Nanobody mutants against a carboxymuconolactone decarboxylase-like protein

The target is a carboxymuconolactone decarboxylase-like domain-containing protein from Alphaproteobacteria.

Target sequence: MAESPRDKGLALFAEIYGEDMARTTREHMESNTAFGAKQTEWTIDFAFGEVWSRDGLERKMRSCAVLGMLIASRAYDEIVYHTRMGLKNGLTRQELEEIFYSAIPYAGFPAAQSAKKAMLEAFAQIDAETARSQPPPR

Starting nanobody, numbered sequentially rather than by an antibody scheme: QLQLVESGGGLVQAGGSLRLSCTASGSIEVGGWFRQGPGKEREFVAYIPMKVPPWYYADSVKGRFTISRDNAKNTLYLQMNSLKSEDTAVYYCAAKISIGRDLWDVWGKGTRVTVSS

Co-folded model of the target and the binder:
């Protein structure tokens, strides 16, 4: 059975962020009439369902390209978000450091500095979350 | 090998202050404080890279707790002001040898903080 962009987008979202987050996101989208409600729908339907779901570039490499564009655009909150997504797509923290270094000559020192701060913020978020899943100390 | 030793816990009245210390036996790149209240899961409190900002706090402690570091002593601190009964917990220090690692490398044994009303 052919999947809709919505179905593909939610399935990929669930693979990356988990089934509970995907279910909550679907429920919110279906009832949301707030300012800018279409943004979430297009994020799921178009970004995830039509672009990220494509087979022509593996997700790790697509994350590198996306991070490069976001760094050049100085989109701080999106760099935080896509650092986390990049890790889930197979980037390592060392590879993210290399993306930061690559930004210096091609996006400039100020843009690269902002990207470094955003990446460190993402690491802090993950590290705070990771402690809940580690075995308790003896 | 690497060990963390917490100190500074105790009994304190609501509205009071305590300062927790955590000394590492070797070099670390990231320090953090976590706590576990009675019958609750362990939760994040504060996070500090040892060399560069930024550092972070849980929303429940923002404006009341301050994390800091003394790199010469391999020590991090948690200054806890305006304490509430909800802050009663065992507080754990944790460290990462490198920011590139996925997991926290070492945990302290914890120090108990009790906030009485």
């Amino acid at each position: 059975m052919a999947e809709s962009p919505r179905d593909k987008g939610l399935a990929l979202f669930a693979e990356i962020y988990g089934e509970d987050m995907a279910r909550t996101t679907r429920e919110h989208m279906e009832s949301n009439t707030a300012f800018g409600a279409k943004q979430t729908e297009w994020t799921i339907d178009f970004a995830f369902g039509e672009v990220w779901s494509r087979d022509g570039l593996e997700r790790k490499m697509r994350s590198c390209a996306v991070l490069g564009m976001l760094i050049a655009s100085r989109a701080y909150d999106e760099i935080v978000y896509h650092t986390r997504m990049g890790l889930k797509n197979g980037l390592t923290r060392q590879e993210l450091e290399e993306i930061f270094y690559s930004a210096i000559p091609y996006a400039g020192f100020p843009a690269a500095q902002s990207a470094k701060k955003a990446m460190l913020e993402a690491f802090a978020q993950i590290d705070a979350e990771t402690a809940r899943s580690q075995p308790p100390p003896r | 090998q690497l060990q963390l030793v917490e100190s500074g816990g105790g009994l304190v009245q609501a509205g009071g202050s305590l300062r927790l210390s955590c000394t590492a036996s070797g070099s670390i790149e990231v320090g953090g404080w976590f706590r576990q209240g009675p019958g609750k899961e362990r939760e994040f409190v504060a996070y500090i890279p040892m060399k560069v900002p930024p550092w972070y706090y849980a929303d429940s402690v923002k404006g009341r707790f301050t994390i800091s570091r003394d790199n010469a002593k391999n020590t991090l601190y948690l200054q806890m002001n305006s304490l509430k009964s909800e802050d009663t917990a065992v507080y754990y220090c944790a460290a990462k040898i490198s920011i590139g690692r996925d997991l926290w490398d070492v945990w302290g044994k914890g120090t108990r903080v009790t906030v009485s009303s």

All structures and outcomes below are computed predictions, and none has been checked by experiment.

1. Q: How does the binder mutation P53I look for binding? A: Poor; predicted binding deteriorates relative to the starting design. Neither version settles into a reliable position on the target, so there are no trustworthy contacts to explain the difference. The starting design remains the incumbent, the best so far, on which the next mutant is built.

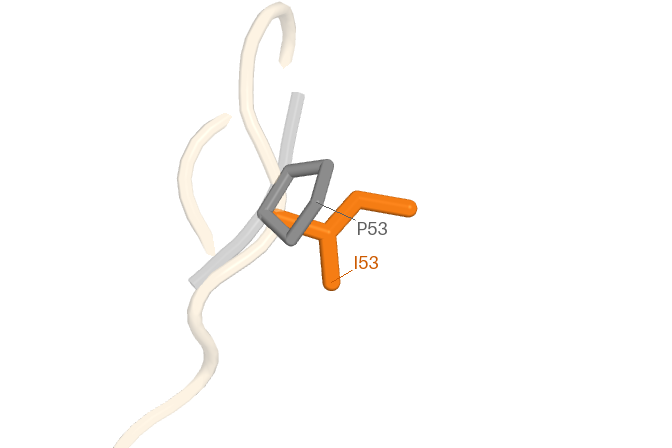
P53I, with the old binder laid onto the new pose, the old side chain gray and the new one orange; target residues, blue in close-ups, are too distant to be drawn here. Each close-up shows one of several predicted models, with close polar atoms joined by dashes; a bond that most other predictions lack is treated as absent in the text.

2. Q: I'm curious: does G100Y leave the target bound more firmly than the incumbent does? A: Yes, far more firmly, by prediction. With glycine, the binder has no dependable placement. With tyrosine, it docks with the new side chain against target R93, Q94 and E97, hydrogen bonding to E97. A large ring probably gives this helix a surface to rest on that glycine cannot supply, and replacing glycine may also steady the binder's loop. G100Y is carried forward.

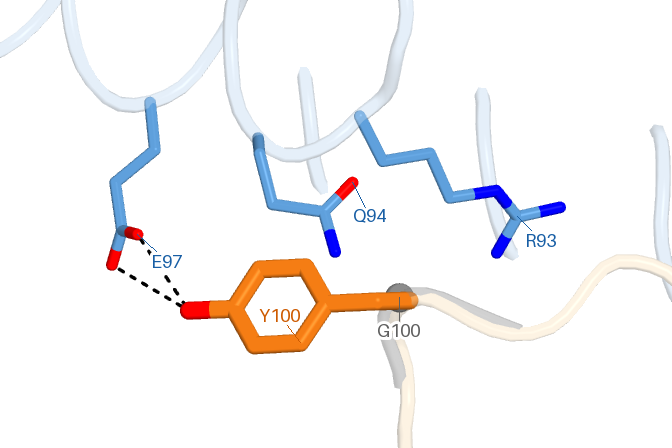
G100Y with target residues R93, Q94 and E97.

3. Q: Briefly, I99A and binding? A: The mutation is predicted to impair it severely. Binder I99 lies against target F123 and makes a backbone hydrogen bond to target R93. Alanine keeps the bond but loses F123, which suggests that the hydrophobic reach of isoleucine matters. A new salt bridge from binder D102 to target R93 does not make up the loss, and I99 stays.

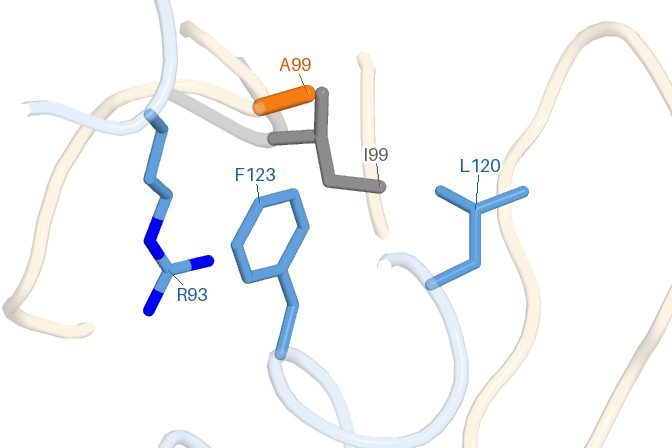
I99A with target residues R93, L120 and F123.

4. Q: How does Y47F look for binding? A: Very poor; modelled binding deteriorates sharply. Binder Y47 rests on target A124 and D127 and hydrogen bonds to D127. Phenylalanine keeps that packing and adds target A128, but has no hydroxyl for the bond. Elsewhere, binder I99 loses its hold on target R93 and F123, while binder D102 gains a salt bridge to R93. The hydroxyl may therefore help seat the wider interface. The incumbent stands.

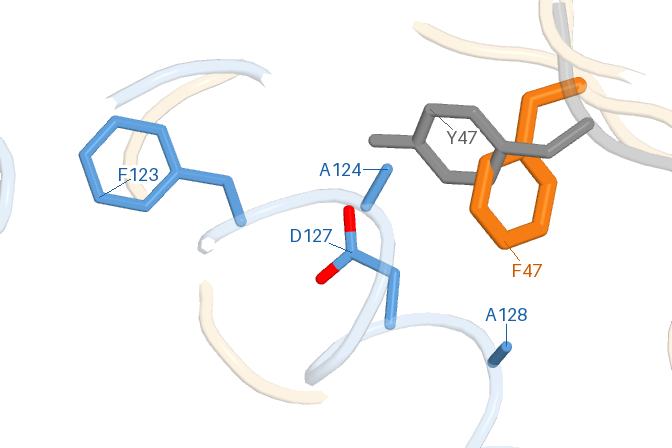
Y47F with target residues F123, A124, D127 and A128.

5. Q: I would appreciate your insight on P49L: is the target held more firmly than by the incumbent? A: Yes, the expected hold is firmer. Binder P49 makes no lasting contact with the target, whereas leucine reaches target L120. The gain plausibly comes from the two hydrophobic side chains shielding each other from water. P49L joins G100Y in the incumbent.

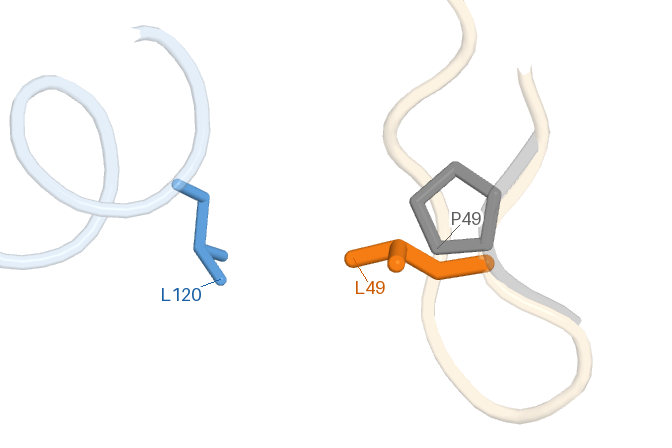
P49L with target residue L120.

6. Q: In short, W104K and binding? A: Computed binding is greatly impaired. Binder W104 sits against target D127, A131 and Q134, where a helix gives way to a loop. It hydrogen bonds to the backbone of D127 and, through its own backbone, to Q134. With lysine, the binder can no longer be placed with confidence. A flexible, charged chain is presumably a poor substitute for a broad ring that both packs and donates a hydrogen bond. W104 is retained.

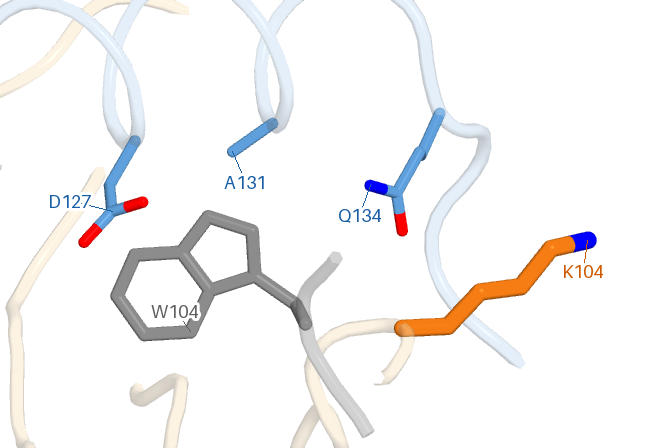
W104K with target residues D127, A131 and Q134.

7. Q: How does P54F look for binding? A: Promising: predicted binding improves. Binder P54 only grazes target L120, while phenylalanine lies across target L120, E121 and A124. Nearby, binder Y56 gains contact with target Q125. The larger ring seems to cover a stretch of helix that proline leaves open, with the small A124 allowing a close approach. The incumbent becomes P49L/P54F/G100Y.

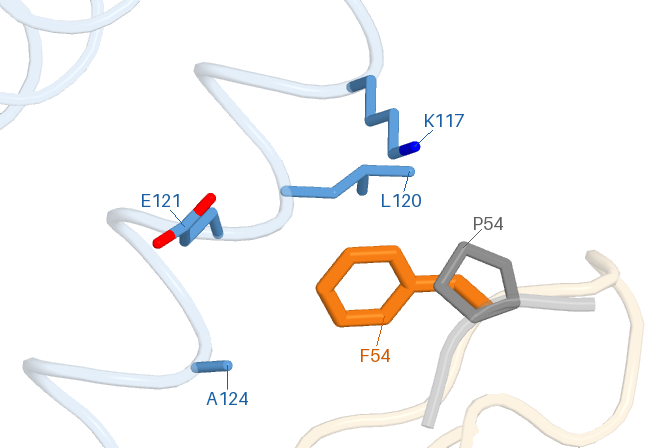
P54F with target residues K117, L120, E121 and A124.

8. Q: I'm curious about Y47F now that the binder has L49 and F54: does it grip the target more firmly than the incumbent? A: No, the modelled grip is far weaker. Phenylalanine again touches target A124, D127 and A128 without the hydrogen bond to D127, and this time binder F54 loses target A124. The side effects differ between the two backgrounds, so the missing bond is the likeliest shared cause. Y47 stays.

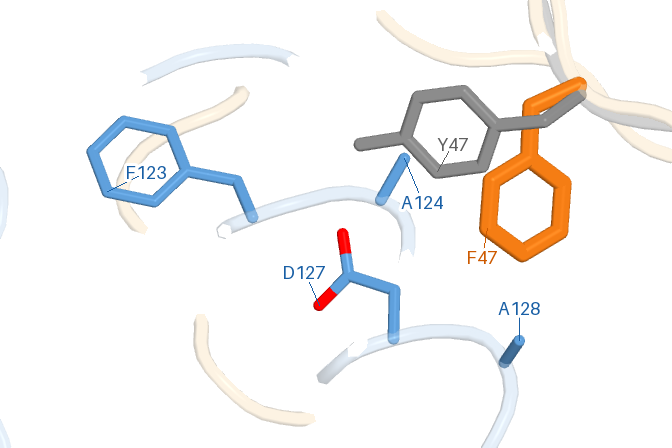
Y47F with target residues F123, A124, D127 and A128 alongside.

9. Q: Briefly, G31A and binding? A: No appreciable effect is predicted. Neither glycine nor alanine at binder position 31 keeps up a contact with the target, so the added methyl group apparently has nothing to engage. The mutation is not carried forward.

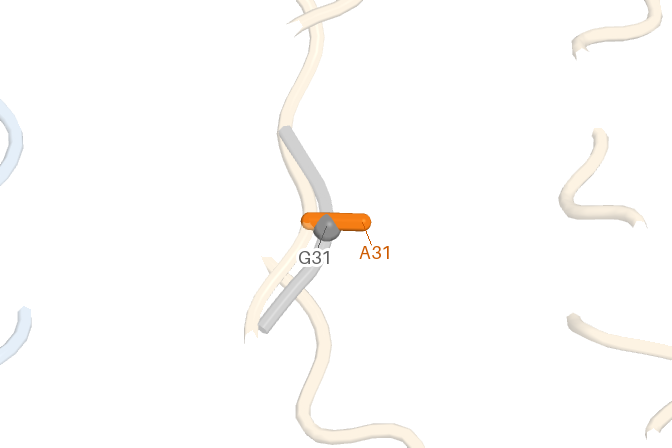
G31A, with no target residue near enough to be drawn.

10. Q: How does Y56F look for binding? A: Unremarkable, with computed binding about the same. Binder Y56 leans on target E121, A124 and Q125, and phenylalanine keeps A124 and Q125. Unlike Y47, this tyrosine makes no hydrogen bond to the target, which may be why its hydroxyl can go at little cost. The incumbent keeps Y56.

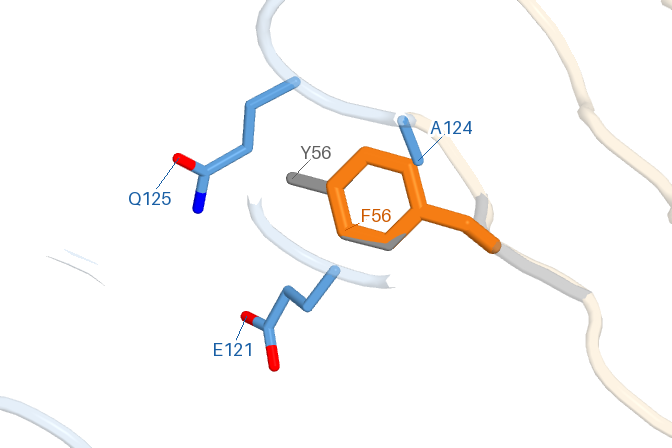
Y56F with target residues E121, A124 and Q125.

11. Q: I would welcome your view on R101S: is the target bound more firmly than with the incumbent? A: No, about as firmly, according to the prediction. Binder R101 only brushes target R93 and D127, and serine does the same. The arginine forms no salt bridge with D127, so removing its charge and length probably sacrifices little. The incumbent is unchanged.

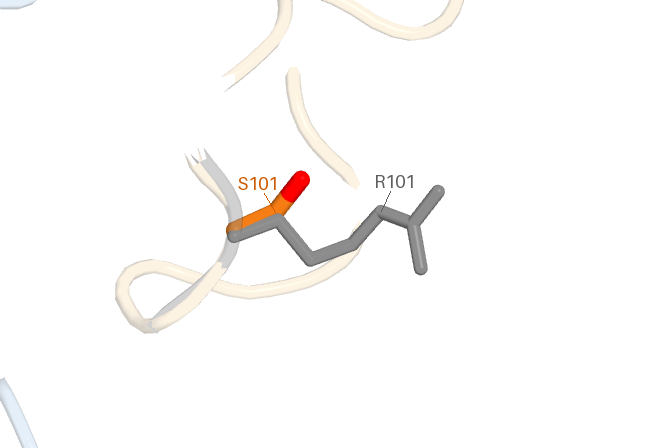
R101S, with no target residue close enough to appear.

12. Q: In short, Y47N and binding? A: The mutation is expected to impair it. Asparagine still touches target A124 and gains a hydrogen bond to its backbone, but gives up tyrosine's packing and hydrogen bond with target D127. Binder F54 also loses target A124, and binder Y56 loses target E121. The penalty is smaller than for phenylalanine, perhaps because the new polar contact partly compensates. Y47 is retained.

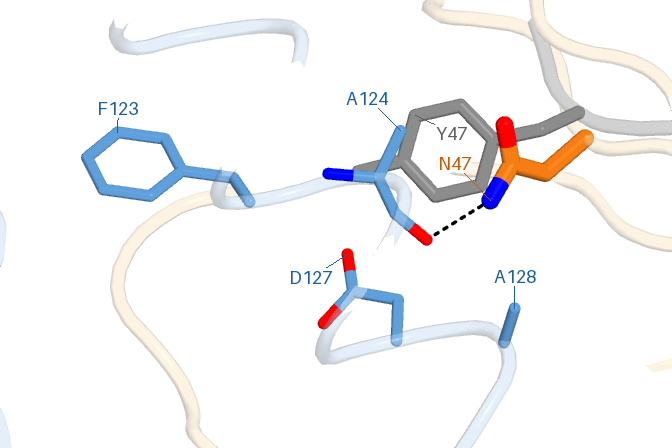
Y47N with target residues F123, A124, D127 and A128.

13. Q: How does Y100F look for binding? A: Unremarkable; predicted binding hardly moves. Phenylalanine remains against target R93 and Q94 but loses tyrosine's contact with target E97, hydrogen bond included. This suggests that the benefit of G100Y owes little to the hydroxyl, and that a hydrogen bond seen in a model need not be an important one. The incumbent keeps Y100.

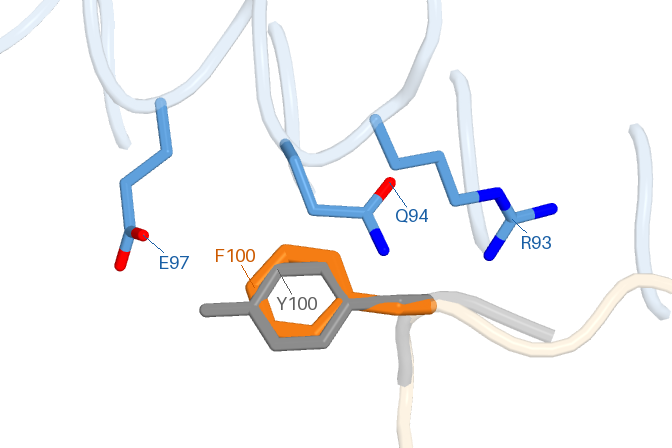
Y100F with target residues R93, Q94 and E97.

14. Q: I'm curious: does R101Y hold the target more firmly than the incumbent does? A: No, the modelled hold is much the same. Like arginine and serine, tyrosine at binder position 101 makes only glancing contact with target R93 and D127. An aromatic ring seems to add little where it does not lie closely against the target. R101 stays.

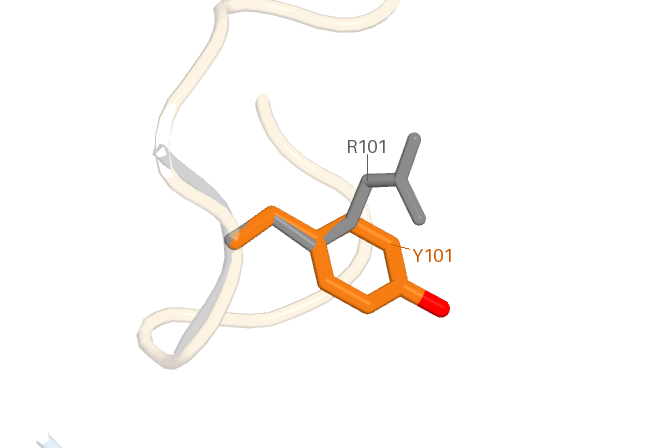
R101Y, with no target residue within drawing range.

15. Q: Briefly, Y47R and binding? A: Predicted binding is badly impaired. Arginine keeps tyrosine's packing on target A124 and D127 and replaces the hydrogen bond to D127 with a salt bridge, but it also brings a positive charge near target R93. Binder F34, F54 and Y56 lose their contacts with target A128, A124 and E121, respectively. Repulsion and disturbed packing probably outweigh the salt bridge, and the incumbent stands.

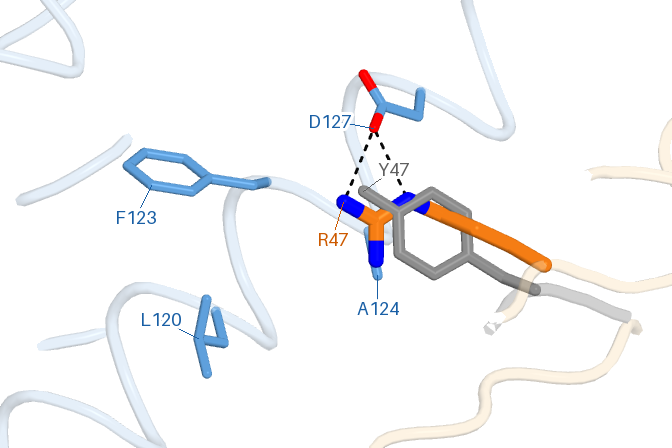
Y47R with target residues L120, F123, A124 and D127.

The best design overall is P49L/P54F/G100Y. It has a confidently modelled interface and is predicted to bind far better than the starting nanobody.

Final sequence: QLQLVESGGGLVQAGGSLRLSCTASGSIEVGGWFRQGPGKEREFVAYILMKVPFWYYADSVKGRFTISRDNAKNTLYLQMNSLKSEDTAVYYCAAKISIYRDLWDVWGKGTRVTVSS

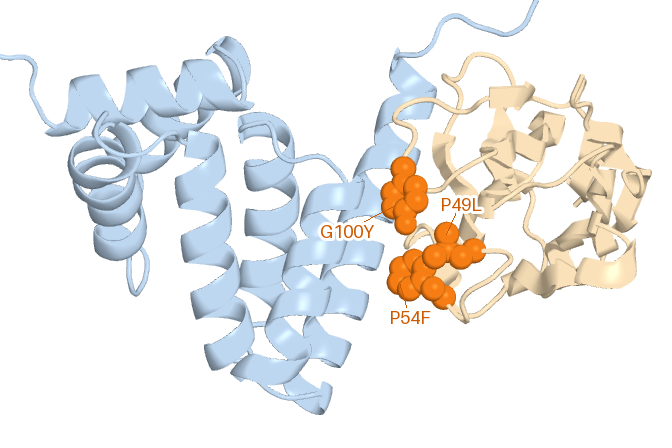
The whole final complex, with the target pale blue, the binder pale orange and the side chains that differ from the start as orange spheres.

The predictions favor a binder that lays hydrophobic and aromatic side chains along the target's helices. They favor a ring at binder position 100, either tyrosine or phenylalanine, against target R93 and Q94, with isoleucine at 99 reaching target F123. Leucine at 49 and phenylalanine at 54 each help, apparently by covering the patch around target L120. Near target D127, the preference is for rings that also donate a hydrogen bond: tyrosine at 47 and tryptophan at 104. The final model also has salt bridges from binder E41 to target R132 and from binder K96 to target D127, though no mutant tests their worth.

The predictions disfavor shrinking binder I99 to alanine, exchanging W104 for lysine, and replacing Y47, whether by removing its hydroxyl, shortening it or putting a positive charge near target R93. P53I is also unfavorable, but was judged only without a reliable docked structure. Binder positions 31, 56 and 101 tolerate the substitutions tried, with no predicted gain.